# Mutating a minibinder against a sigma factor domain protein

The starting design is a 93-residue helical minibinder that rests mainly its second and fourth helices against the target, an RNA polymerase sigma factor 70 region 4 type 2 domain-containing protein from Mycobacteriaceae.

Starting design: MSPEELRREMRGANPGAAIAILAVYVYYAAVEAFLTFLDEGARAAVRVVQRRMRVLRELLRRHRGTGKARALRSALRKLEEFERLLRKRADDD

Target: MRSNKVVDVLTGLESINKDIAGLRLDGLSRTELYALIEHLDRVQNQLAALDQRLFGRLLSDPGSSPQQVARRLRISPGEAQRRLGRAAS

Co-folded model of the target and the binder:
Amino acid sequence: MRSNKVVDVLTGLESINKDIAGLRLDGLSRTELYALIEHLDRVQNQLAALDQRLFGRLLSDPGSSPQQVARRLRISPGEAQRRLGRAAS
Amino acid sequence: MSPEELRREMRGANPGAAIAILAVYVYYAAVEAFLTFLDEGARAAVRVVQRRMRVLRELLRRHRGTGKARALRSALRKLEEFERLLRKRADDD
């Protein structure tokens, strides 16, 4: 039940994200472009922090291994190890 | 994006630029609300979205009758939809 709520909210966020992916940039001034980049960087930093929290939860699950994480996310085993290690620090 | 940053960017933008600025603002607000939902629950997240919508309503009043008004109404509708989704989860809590 709780995981369905998180997925539903994430689906709503993904709908808004499609507007970003389709964003037309023609007609933006140089100042406006810098402003958008700066604000998107702030969003990216918030999402990076969430990513570390998610990997922290994977570490607390005794059934998870770096190999399983690598296969599931389609990343190298070394990258999986690094991201899991970063979340443990 | 802070309310003051948004006010400044909207004051100087043409209608096409306003669409881009508001899309980023809506995205920022939605991410903030989602992170709040994870940390504090749906009721707290609803309050975040409501605060962000109040800024859009203020701007809509300021830019009424201009080409920016359509972009502002569209952005407000997007946040209203997200708020309704969060409210449904708050009622389930």

Binder helix 2 covers a hydrophobic strip that includes target Val9, Leu13, Ile16 and Val43, while helix 4 reaches the charged target residues Lys5, Asp8 and Asp19. All structures and binding effects here are computed, not measured. Residues belong to the binder unless assigned to the target.

## Tyr28Glu

Tyr28, on helix 2, touches target Val43. What does a glutamate do here?

Predicted binding is stronger, and this becomes the running best. Glu28 still touches target Val43, while Glu5 loses its contacts with target His39 and Arg42. These changes do not explain the gain.

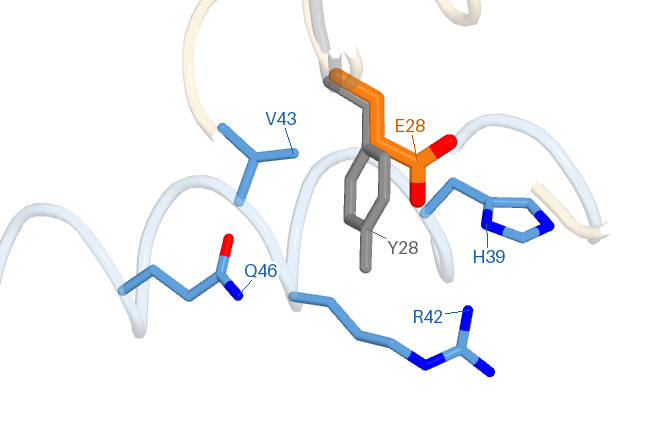
Tyr28Glu near target His39 and Val43, with the old side chain gray, the new one orange and target residues blue. The close-ups each come from a single predicted structure, whose polar contacts are dashed; some don't hold up in repeat predictions, and the text doesn't count them.

## Val31Ile and Arg89Ala

Val31 on helix 2 meets target Leu13, Val43 and Leu47, and Arg89 on helix 4 forms a salt bridge with target Asp8. What if the first grows and the second shrinks?

Predicted binding is about the same, so neither is kept. Ile31 has the same partners, and Ala89 retains only target Lys5. The salt bridge may be dispensable, or the mutations may offset each other.

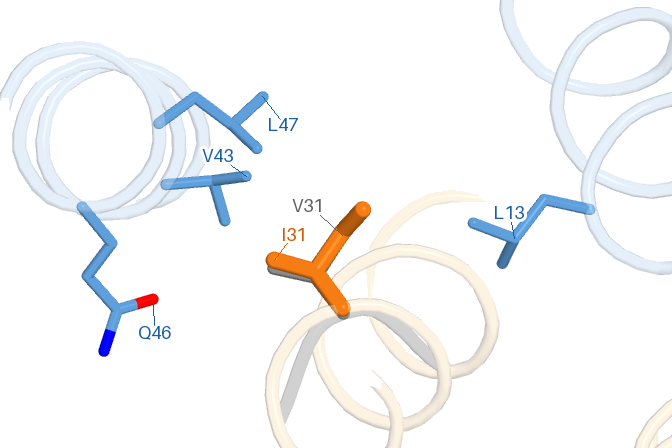
Val31Ile among target Leu13, Val43 and Leu47.

## Phe37Tyr

Phe37, on helix 2, lies against target Lys5, Val6 and Val9. Does adding a hydroxyl matter?

Little effect is predicted, and the running best stands. Tyr37 loses the lysine but keeps both valines, which may be the ring's more important partners.

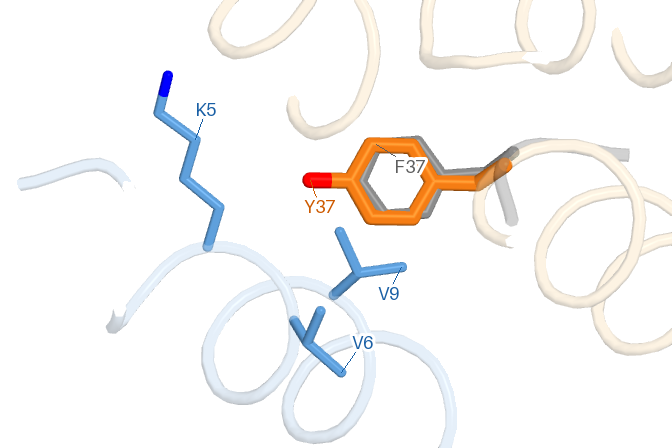
Phe37Tyr beside target Lys5, Val6 and Val9.

## Leu85Arg and Arg89Tyr

On helix 4, Leu85 touches target Asp8 and Val9, and Arg89 pairs with that aspartate. How do arginine at 85 and tyrosine at 89 fare?

The pair is expected to help and is carried forward. Arg85 takes over the salt bridge and hydrogen-bonds to the backbone of target Asp8. Tyr89 hydrogen-bonds to the same residue and reaches target Val9, while Lys88 adds a salt bridge. This richer network around the aspartate probably helps, though neither mutation can be credited alone.

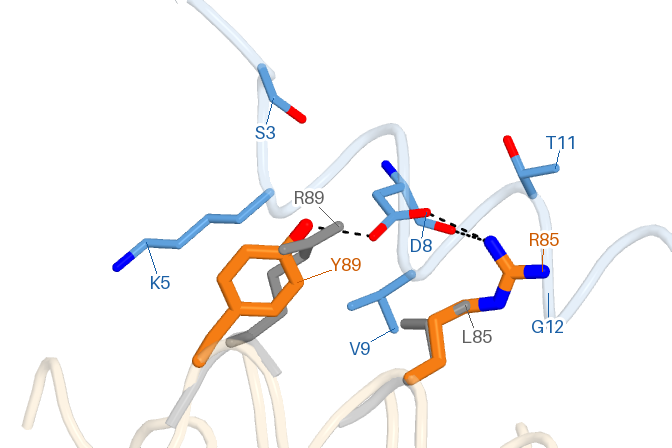
Leu85Arg and Arg89Tyr around target Asp8 and Val9.

## Ala30Arg and Phe34Val

In the middle of helix 2, Ala30 touches target Ile16, and Phe34 spans target Val6, Val9, Leu10 and Leu13. What follows from replacing both?

Predicted binding is far weaker, and the pair is dropped. Arg30 hydrogen-bonds to target Gly12 and Ser15, but Val34 keeps only target Val9 and Leu13, and Tyr27 and Val31 both lose that leucine. Lost hydrophobic packing, a bulky charge beside the strip, or both could be responsible.

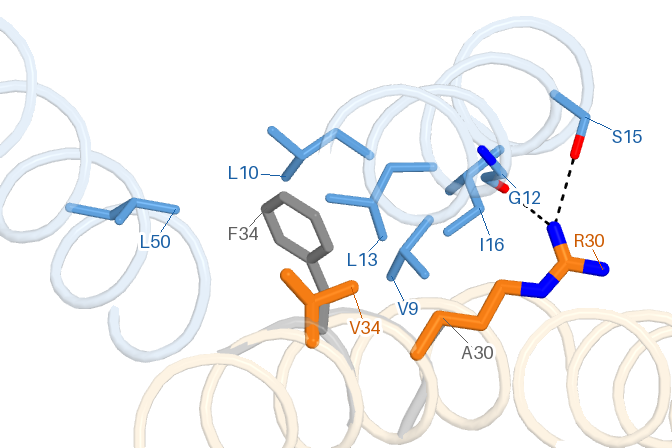
Ala30Arg and Phe34Val facing target Val9, Leu13 and Ser15.

## Val48Arg

Val48, on helix 3, has no lasting contact with the target. Does a long, charged side chain change anything?

The prediction hardly moves, so valine stays. Arg48 finds no steady partner either, presumably because it lies away from the interface.

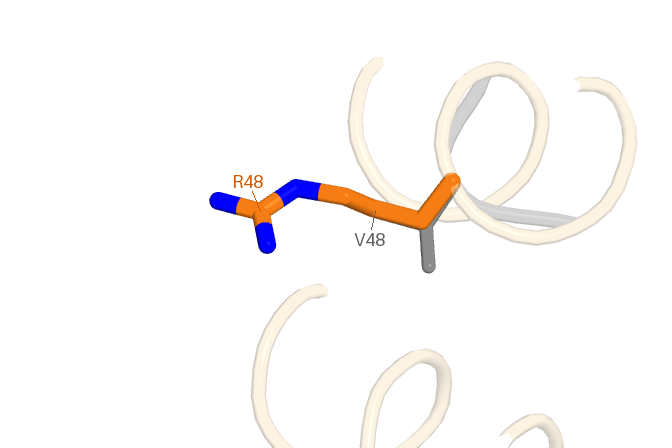
Val48Arg, with no target residue close enough to draw.

## Leu38Gln and Leu86Val

Leu38 on helix 2 contacts target Val6 and Leu50, and Leu86 on helix 4 contacts target Val9. What if one turns polar and the other shortens?

This is expected to hurt, and both leucines stay. Val86 keeps its partner, but Gln38 loses target Leu50. Poorer hydrophobic coverage seems to outweigh a new salt bridge between Asp92 and target Lys5.

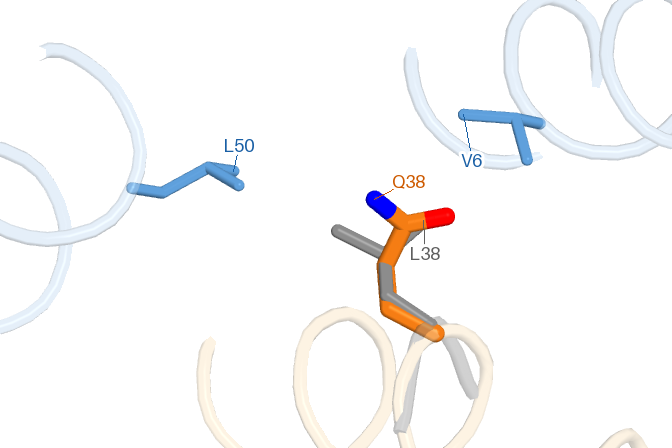
Leu38Gln near target Val6 and Leu50.

## Glu9Leu and Ala30Val

Glu9, on helix 1, sits near the like-charged target Glu32, while Ala30 touches target Ile16. What comes of making both more hydrophobic?

Stronger predicted binding makes this the running best. Leu9 meets target Ala35, Val30 meets target Leu13, and Glu5 and Glu28 gain hydrogen bonds to target His39. Relief of charge repulsion is a plausible reason, although this trial does not separate the mutations.

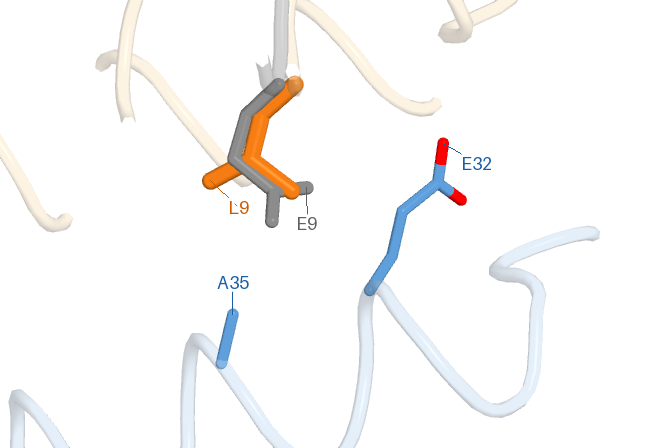
Glu9Leu beside target Glu32 and Ala35.

## Tyr27Gln and Phe34Leu

Tyr27, on helix 2, lies among target Ile16, Ile20, Leu40 and Val43 and hydrogen-bonds to target Asn17. Phe34 covers target Val6, Val9, Leu10 and Leu13. What happens without these rings?

Predicted binding holds roughly level, and the running best is unchanged. Gln27 preserves the hydrogen bond and much of the packing, and Leu34 retains target Val9 and Leu10. Medium-sized side chains apparently suffice in this combination.

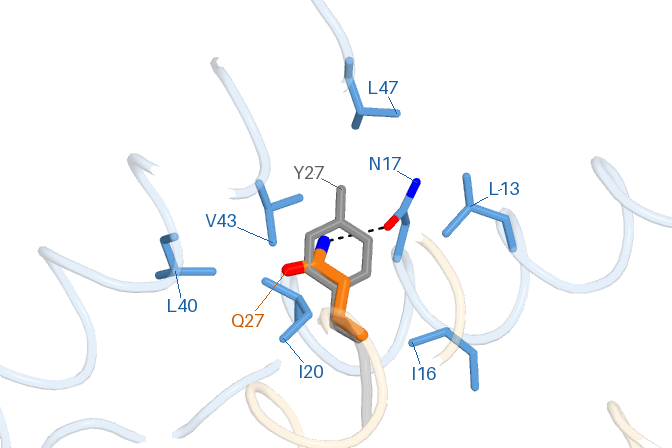
Tyr27Gln among target Ile16, Asn17, Ile20 and Val43.

## Leu35Ile

Leu35, on helix 2, rests against target Gln46 and Leu50. Does moving its branch point matter?

No appreciable change is predicted, and leucine stays. Ile35 only grazes these residues and target Arg53, suggesting that a snug fit here is not essential.

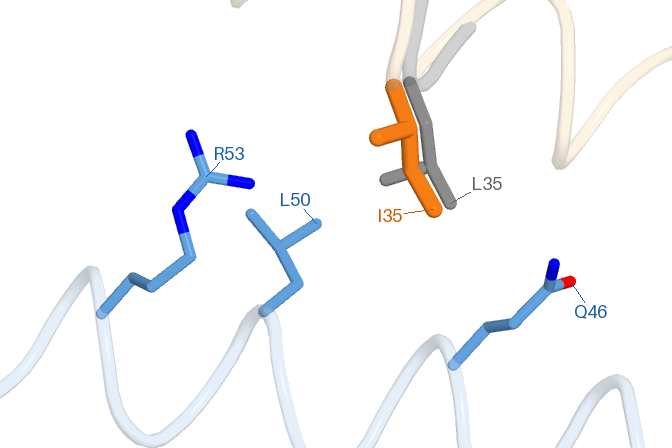
Leu35Ile near target Gln46, Leu50 and Arg53.

## Val30Ala

Val30 contacts target Leu13. What does returning to alanine do?

The effect is expected to be neutral, so Val30 remains. Ala30 makes only faint contact, but Val31 regains target Leu13 and Phe82 regains target Ile16, perhaps compensating. This points to Glu9Leu as the main source of the earlier pair's gain.

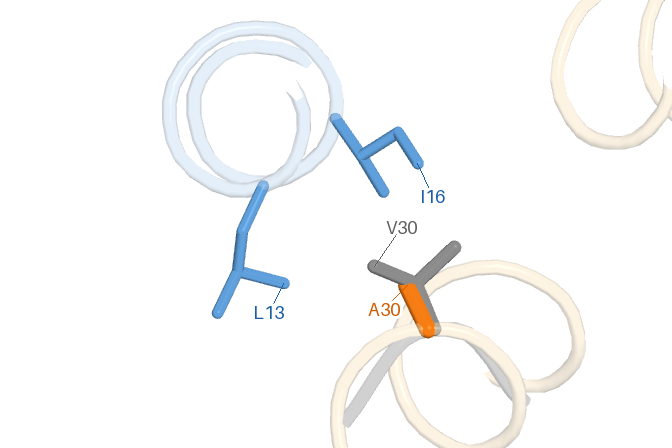
Val30Ala beside target Leu13 and Ile16.

## Met1Tyr and Ala23Trp

Met1, in the N-terminal loop, touches target His39, and Ala23 on helix 2 brushes target Ile20 and Leu23. How do aromatic rings fare here?

Predicted binding is weaker, and neither is kept. Tyr1 adds a backbone hydrogen bond to target His39, and Trp23 leans on target Leu23, so the contacts leave the loss unexplained.

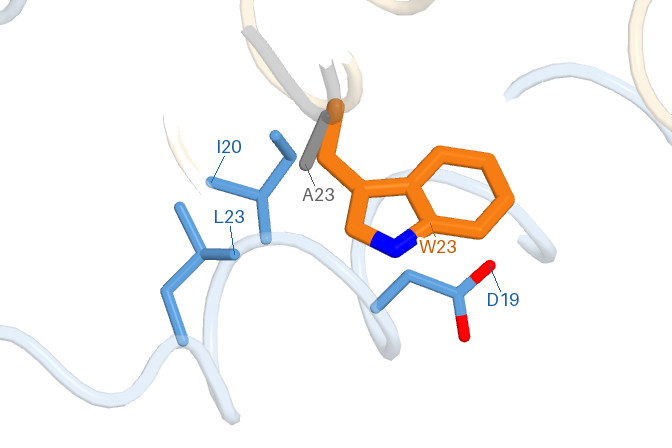
Ala23Trp near target Asp19, Ile20 and Leu23.

## Arg85Tyr

Arg85 holds target Asp8 through a salt bridge and a hydrogen bond to its backbone. What if tyrosine takes its place?

Binding is predicted to be similar, and arginine stays. Tyr85 gives up both bonds but lies against target Asp8, Thr11 and Gly12. That packing may compensate, especially as Lys88 and Tyr89 still engage the aspartate.

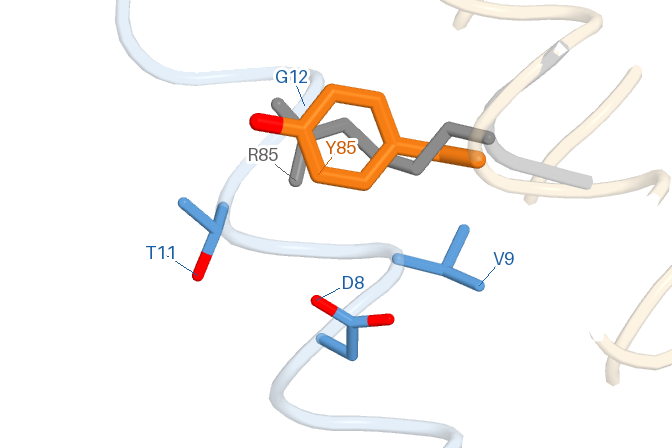
Arg85Tyr facing target Asp8, Thr11 and Gly12.

## Met1Thr and Phe37Gln

Met1 touches target His39, and Phe37 covers target Lys5, Val6 and Val9. What do smaller, polar replacements do?

Together they are expected to hurt, so they are set aside. Thr1 keeps its partner, but Gln37 scarcely reaches the target, and Arg85 and Tyr89 lose some packing. Uncovering the target valines is a likely cause, though Met1Thr may contribute.

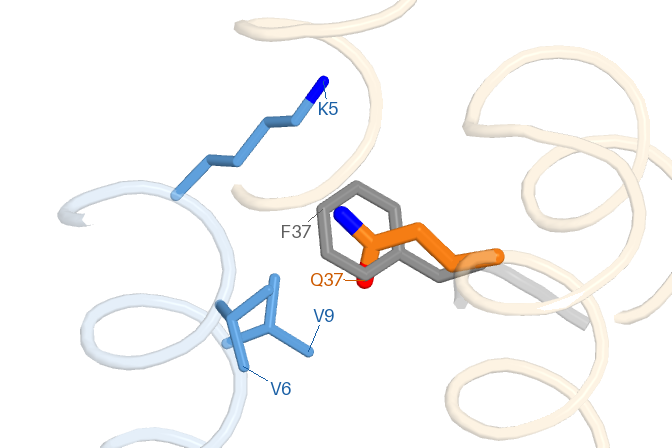
Phe37Gln beside target Lys5, Val6 and Val9.

## Val30Ala and Asp92Val

Val30 meets target Leu13, while Asp92, at the end of helix 4, brushes target Lys5. What results from changing both?

Predicted binding is essentially unchanged, and the running best stands. Neighbors adjust around Ala30 as before, and Val92 makes no lasting contact, suggesting that position 92 contributes little.

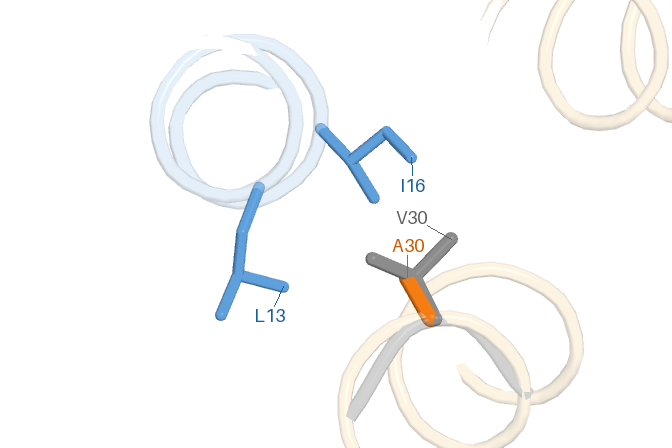
Val30Ala near target Leu13 and Ile16.

## Tyr27Ser and Glu28Tyr

Tyr27 spans target Ile16, Asn17, Ile20, Leu40 and Val43, and Glu28 hydrogen-bonds to target His39. What happens with serine at 27 and tyrosine back at 28?

Predicted binding is much weaker, and the pair is discarded. Ser27 keeps only target Ile20 and the hydrogen bond to target Asn17, while Tyr28 lacks the bond to the histidine. Serine probably leaves too much space unfilled, and reversing the favorable Tyr28Glu may add to the cost.

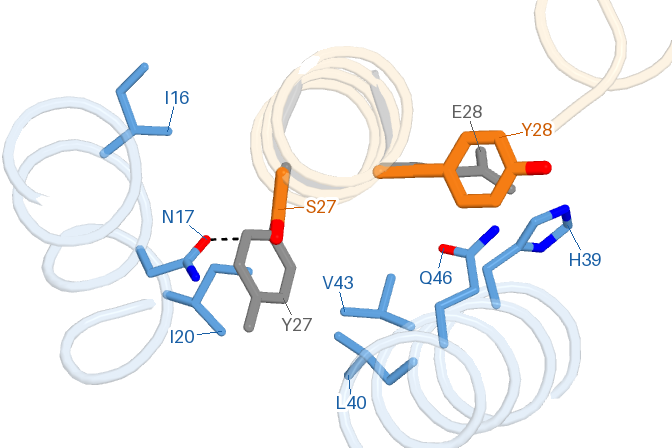
Tyr27Ser and Glu28Tyr among target Asn17, Ile20, His39 and Val43.

## The overall best and what the target wants

The overall best carries Glu9Leu, Tyr28Glu, Ala30Val, Leu85Arg and Arg89Tyr. Its interface is modelled with confidence, and its predicted binding is far stronger than the starting design's.

Final design: MSPEELRRLMRGANPGAAIAILAVYVYEAVVEAFLTFLDEGARAAVRVVQRRMRVLRELLRRHRGTGKARALRSALRKLEEFERRLRKYADDD

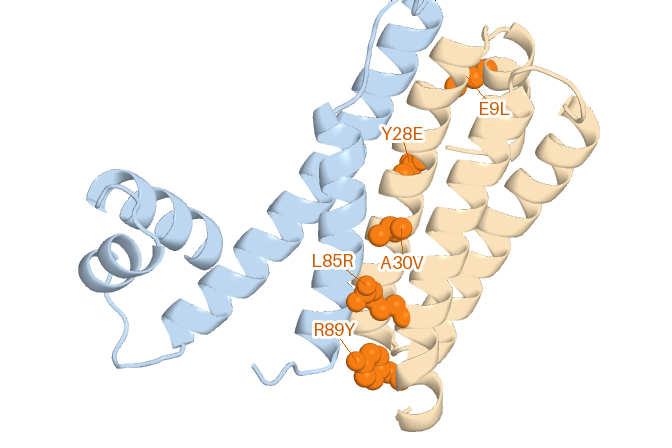
The final complex, with the target pale blue, the binder pale orange and the mutated side chains as orange spheres.

The predictions favor a helix 2 that covers the target's hydrophobic strip, with sizeable nonpolar side chains at binder positions 34, 37 and 38. Position 27 suits a residue long enough to reach that strip while hydrogen-bonding to target Asn17. Around the edges, they favor glutamate at 28 near target His39, leucine at 9 near target Ala35, and side chains at 85 and 89 that bond to or lie against target Asp8. Positions 35, 48 and 92 tolerate the replacements tried, and 30 accepts alanine or valine.

The predictions argue against a negative charge beside target Glu32. On the less certain evidence of paired mutations, they also disfavor small residues at 27 and 34, glutamine at 37 and 38, arginine at 30 and tryptophan at 23.